Client: The target is a cyanobacterial HAD-superfamily hydrolase (subfamily IA, variant 1): MTPSVIFLDAVGTLFGVRGTVGEIYGRFAAQAGVTVDAQRLNQAFIESFFAAPKAAFPGVVPPDLYKQELLWWKAVAARAFQDVGAFSAFTDFDAFFQILFDHFATPEPWFVYPEVPQVLQEWQQQGIRLGVVSNFDSRLHPVLAALELRDYFETVTSSTEVGAAKPESQVFLAALAKHQIAADGAWHIGDSWQDDYQGAEQAGLRGVWLNRSGKSPPGPTHTEISDLSRLALTPQ

The starting nanobody is: QLQLVESGGGLVQAGGSLRLSCTASGSTHTMGWFRQGPGKEREFVAYIVVSYGIIYYADSVKGRFTISRDNAKNTLYLQMNSLKSEDTAVYYCAAQTIDNLSEHVWGKGTRVTVSS

A model of the two together, with the target as the first chain:
């Protein structure tokens, strides 16, 4: 079975963070005169990120997105530094965080997974149309361009621009509408079992769970791959 | 301080076209068009984030309006086609500089009236 469209998640699927977020945050904090153990900071960041509401801003129009995105990420970061006891050491946390926020809009903190460029090219050569569907902010656009991935994708759909985040069906429906295709003609591939696999299935797309780490599936999973090159376009 | 000067408003028949211009006195990080119809709140129409290369349109104008920019002249254009009576509004140019992304600078507005 071959889909008309494949949608892909971004972080964890197309590209990842070089090292850890804690290492990057820690390096920038040190430049601002704040010393924090990178491993502790990374754990605090993970806890803060997953405790936060998902990055989607219903009713926020594009002229206001940058401010909302900056504030959302600043809150995540501030909680992480508070949890490790380092927040009060900053002279000007807002100035520090602005630099860090802008850094993640460049290619430097990111790496592209090794199989991705070749697999995307092969799918295009088979006539499969491609899109990105990600719980990401508007920096996704310059990041994809800087990583030389943008040209593979007909569309890019981010949660902050739609005002809804995976696993909610609305973000998948917005992506489908851009391609003028019904859900049963599209697959969605991502590394989050709940957000990508379950979210896609609930929206009527075929979900593909990308399990790069080899974890046990949290529930029944009809299609699981270890990297994008392992996707079999086979009859059911 | 950044200043914005709009032009190109006027009276036009439904189904017609009109082109608005907005010239900025200096460099901008974002530029866009907003409009305020009679008795309504101001709403965004079309918006560009220059540094990201991203253009957004309100759903009500998508496919009918096209935004473009001449970087050399710091001028933003709005090409409005297939105009409808509900497009009647004062159209405002707005922009942000890189050193103040929390607030927009606004033009004085230019009136567009679409007659049926």

How does it sit?

Consultant: Numbering each chain sequentially, without an antibody scheme, binder F34, F44, Y47 and H104 gather around target P63. Binder Y56 touches target P62 and hydrogen-bonds to E161, while binder Y52, I54 and L101 rest against target P142, H141 and Y66, respectively. All structures and binding changes here are computed predictions, not laboratory measurements.

Client: Is binding preserved with the binder replacement S102D?

Consultant: Preserved and improved, the predictions say. Serine hardly reaches target K67, whereas aspartate forms a salt bridge with it, a plausible source of the gain. Binder H29 and Y52 also pick up target Y66, though some packing elsewhere is lost. This design becomes the running best.

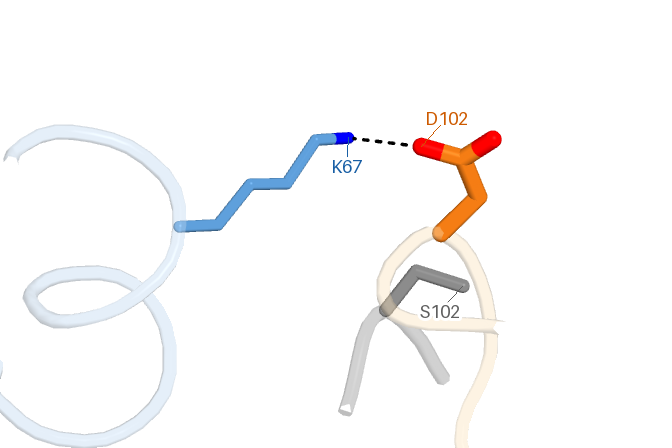
Binder S102D beside target K67, with the old side chain gray, the new one orange and target residues blue. Dashes in these pictures mark polar contacts in a single prediction; the text counts only contacts that most of the models share.

Client: Is Y47H bad news for binding?

Consultant: Yes, predicted binding suffers badly. Either ring lies against target P63, and binder I54 regains target H141, so the contacts don't explain the drop. Tyrosine stays.

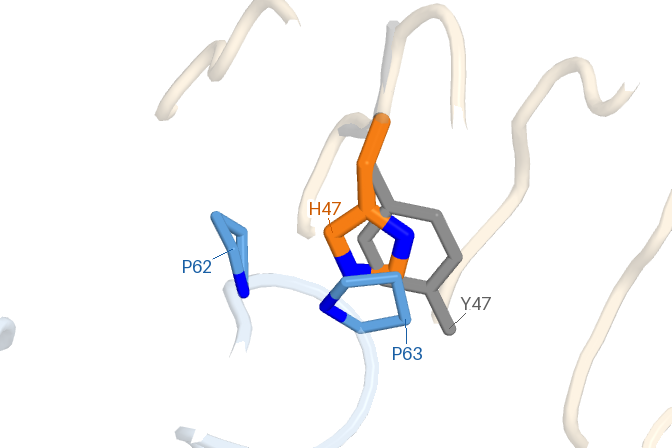
Binder Y47H with target P62 and P63.

Client: Does the Q96R design bind more tightly than the running best?

Consultant: No, modelled binding is essentially unchanged. Glutamine only grazes target P63; arginine hydrogen-bonds to that residue's backbone and pairs with target D64. The cost of pulling charged groups out of water may offset those bonds. The replacement isn't kept.

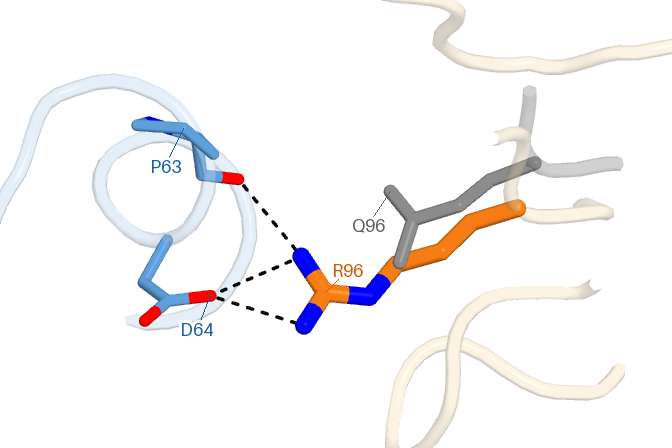
Binder Q96R with target P63 and D64.

Client: How would binding shift with Y52I?

Consultant: It is expected to stay about level. Isoleucine keeps target F101, A105 and R139, but loses Y66, P142 and a hydrogen bond to the target's D102. Binder S51 bonds there instead, while binder Y56 lets go of target E161. Gains and losses seem to cancel, and tyrosine remains.

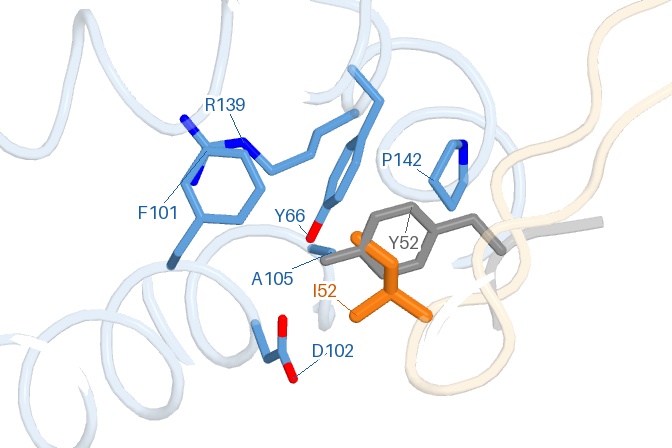
Binder Y52I among target Y66, F101, D102, A105, R139 and P142.

Client: Does Y56H with L101D improve binding, or is it a liability?

Consultant: It's a severe predicted liability. Binder Y56 ordinarily contacts target P62, L65 and E161, and binder L101 lies against target Y66 and K67. The new design cannot be placed reliably, so its contacts are unknown. Neither replacement can be blamed alone, and neither is kept.

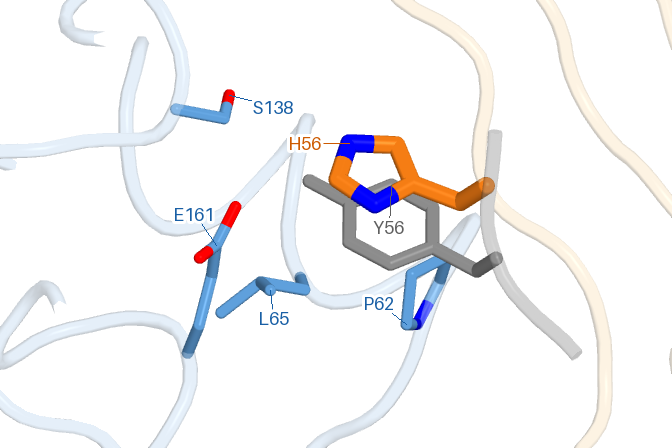
Binder Y56H with target P62, L65, S138 and E161.

Client: Is binding preserved with H29V and Q96R together?

Consultant: Preserved and improved, as modelled. Valine gives up histidine's hydrogen bond to target Y66 but still touches it, now joined by binder T30. Arginine again engages target P63 and D64, despite the positive K67 nearby, and binder Y47 gains a hydrogen bond to the P63 backbone. Since Q96R alone is neutral, the gain presumably comes from valine or the combination. Both enter the running best.

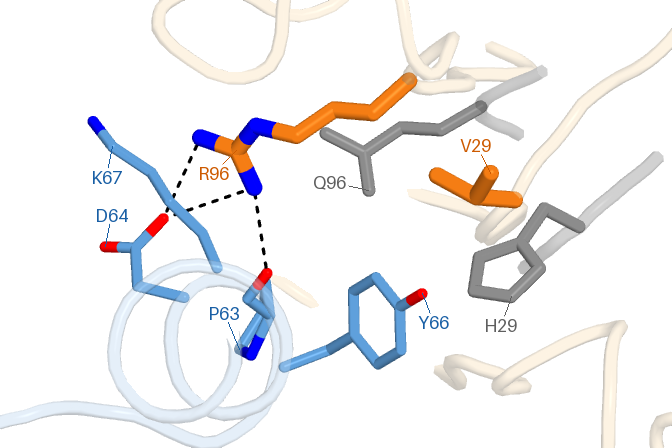
Binder H29V and Q96R with target P63, D64, Y66 and K67.

Client: Frankly, is R96L with D102G bad news?

Consultant: Yes, computed binding suffers. Leucine finds no lasting contact, and glycine scarcely meets target K67. Losing the salt bridges to both target D64 and K67 is a likely cause, though their shares can't be separated. The charged residues stay.

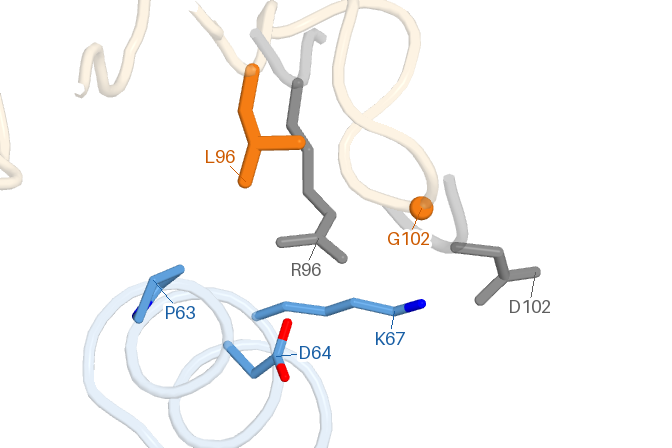
Binder R96L and D102G with target P63, D64 and K67.

Client: Does a design with R96H and H104F bind more tightly than the running best?

Consultant: No, binding is predicted to be far weaker. Histidine loses arginine's bonds to target P63 and D64, while phenylalanine settles against P63, which binder H104 only brushes. Lost bonds, added bulk or both could be responsible, and the pair is dropped.

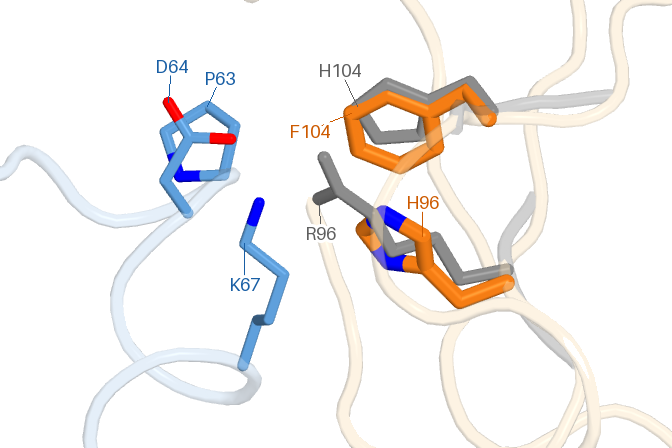
Binder R96H and H104F with target P63, D64 and K67.

Client: How would binding shift if the binder took on Y52S?

Consultant: It is expected to weaken. Tyrosine spans target Y66, A105, R139 and P142, whereas serine barely reaches P142. Given that isoleucine is tolerated, this patch seems to want a sizeable nonpolar surface, not necessarily a ring. Tyrosine stays.

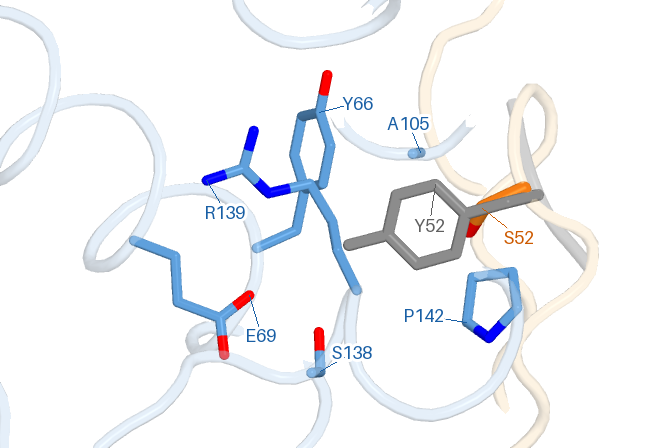
Binder Y52S among target Y66, A105, R139 and P142.

Client: Does V29W improve binding, or is it a liability?

Consultant: It's a major liability in the predictions. Tryptophan adds a hydrogen bond to target Y66, but binder T30 and V49 lose that residue, and binder Y47 loses its bond to target P63. The large ring may displace its neighbours, and valine is retained.

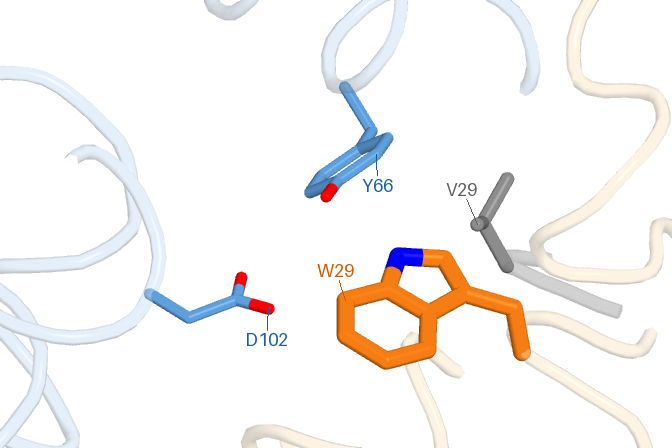
Binder V29W with target Y66 and D102.

Client: Is binding preserved in the I98S design?

Consultant: Yes, predicted binding is essentially preserved. Isoleucine leans on target Q98 and serine makes no consistent contact, suggesting that this packing contributes little. The running best is unchanged.

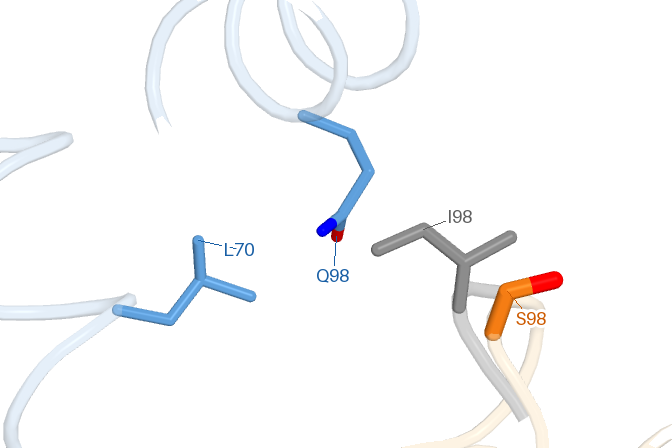
Binder I98S with target L70 and Q98.

Client: Is H104Y bad news for binding?

Consultant: Yes, modelled binding falls sharply. Where histidine only skims target P63, tyrosine hydrogen-bonds to its backbone, and binder Y47 switches its own bond from there to target P62. The new bond may come at the expense of a better arrangement. Histidine stays.

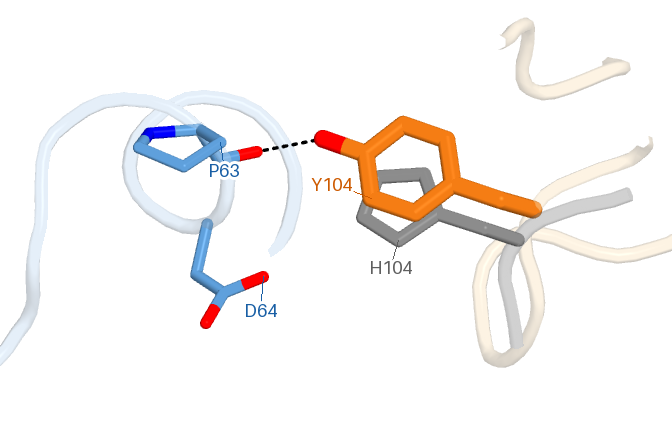
Binder H104Y with target P63 and D64.

Client: Does the I54V design bind more tightly than the running best?

Consultant: Yes, it is predicted to bind more tightly. Isoleucine touches target S138, while valine, one carbon smaller, sits against P142. Proline's nonpolar ring may be a better partner than the polar serine. I54V is carried forward.

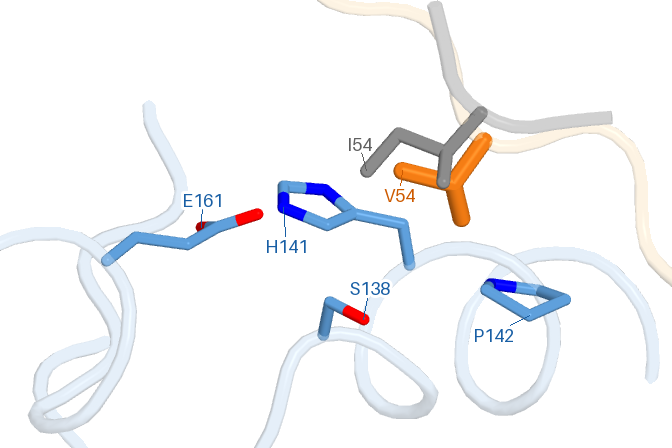
Binder I54V with target S138, H141, P142 and E161.

Client: How would binding shift with V29T and V54I?

Consultant: It would likely weaken, by the predictions. Threonine still meets target Y66, and isoleucine touches target S138 as well as P142. Undoing the favorable I54V could explain the decline, so threonine's effect is unclear, and merely reaching P142 seems insufficient. Both valines stay.

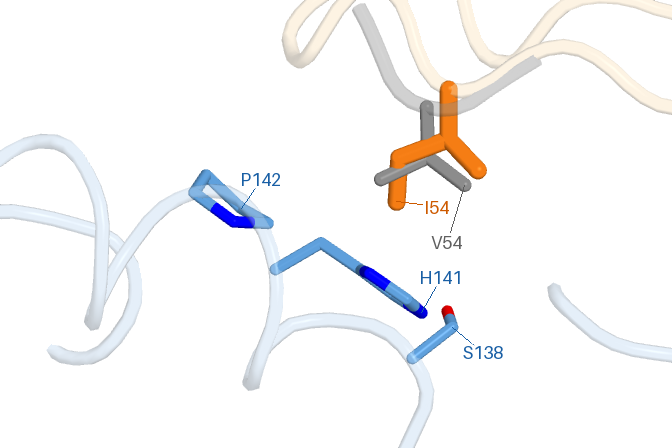
Binder V54I with target S138, H141 and P142.

Client: Does Y52Q with R96H improve binding, or is it a liability?

Consultant: It's a large computed liability. Glutamine keeps target A105 and R139 but loses Y66 and P142, and histidine forfeits the bonds to target P63 and D64. Either loss could matter, and neither replacement is adopted.

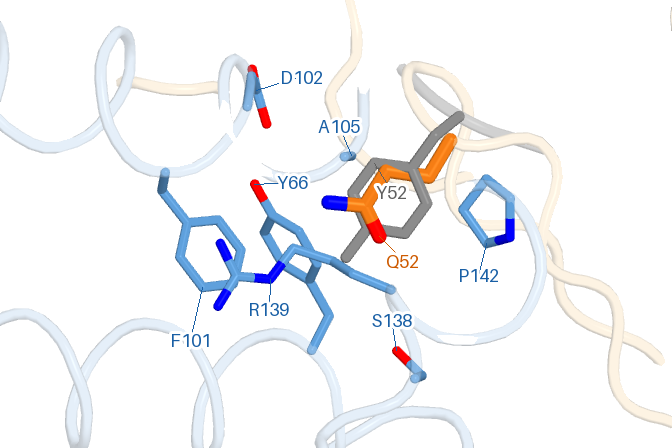
Binder Y52Q among target Y66, A105, R139 and P142.

Client: Is binding preserved with S51R and R96D?

Consultant: No, predicted binding is greatly reduced. Binder R51 forms a salt bridge with the target's D102, which serine hardly touches. But binder D96 loses the bonds to target P63 and D64, and its negative charge may be unwelcome near D64. The pair is set aside.

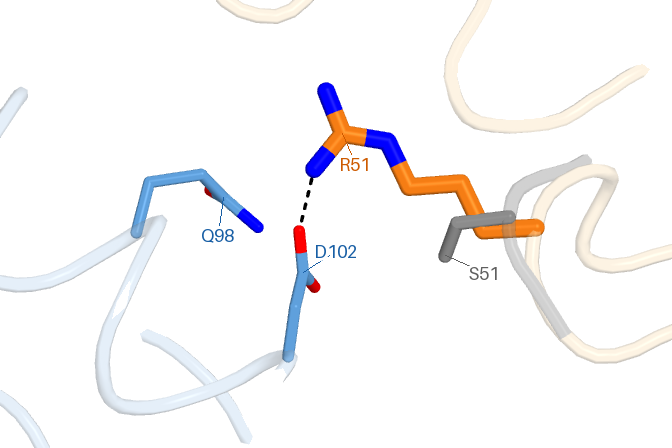
Binder S51R with target Q98 and D102.

Client: Is Y47N with D102L bad news?

Consultant: Yes, binding is expected to suffer heavily. The binder gives up the tyrosine that holds target P63 and the aspartate that pairs with target K67. No dependable placement emerges, so the new contacts can't be described. The running best stands.

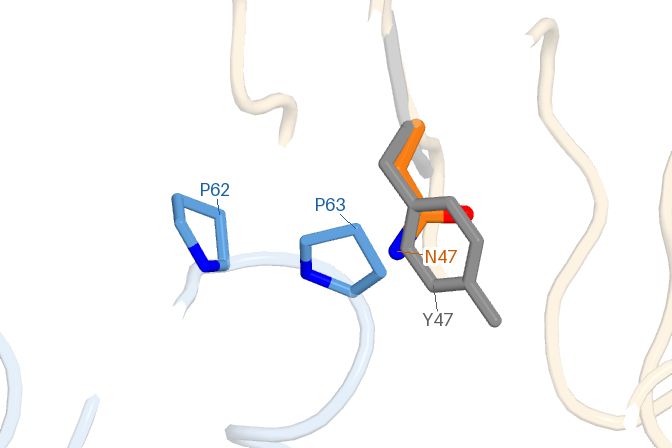
Binder Y47N, laid onto the earlier design's pose, with target P62 and P63.

Client: Which design comes out best overall?

Consultant: The one carrying H29V, I54V, Q96R and S102D. Its interface is confidently modelled, and its predicted binding is far better than the starting design's: QLQLVESGGGLVQAGGSLRLSCTASGSTVTMGWFRQGPGKEREFVAYIVVSYGVIYYADSVKGRFTISRDNAKNTLYLQMNSLKSEDTAVYYCAARTIDNLDEHVWGKGTRVTVSS

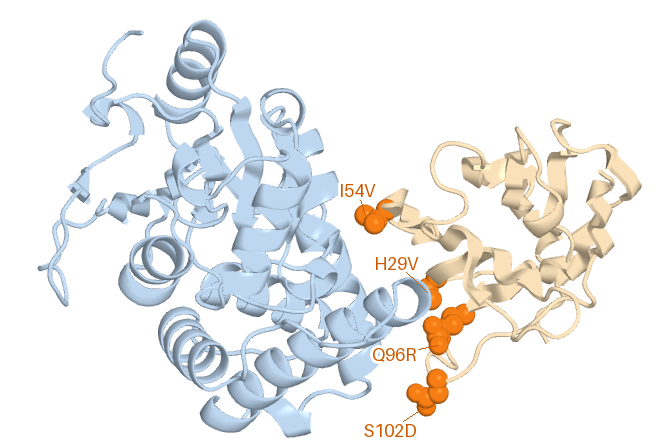
The whole final complex, target pale blue and binder pale orange, with side chains that differ from the start as orange spheres.

Client: So what does this target want from a binder?

Consultant: The predictions favor a close fit around the target's helical stretch from P62 to K67. Aromatic binder residues F34, F44 and Y47 surround target P63, while compact binder residues V29, T30 and V49 meet target Y66. Opposite charges complete the fit: binder D102 for target K67, and binder R96 for target D64, although introducing that arginine alone is neutral.

On the adjoining surface, they favor a large hydrophobic side chain at binder position 52, a small valine at 54 against target P142, and the retained binder Y56 bonded to target E161. Binder position 98 tolerates serine.

They argue against histidine at binder position 47, serine at 52, tryptophan at 29, larger rings at 104, and removing both salt bridges. An added hydrogen bond is no guarantee of better predicted binding, especially when neighbouring contacts give way.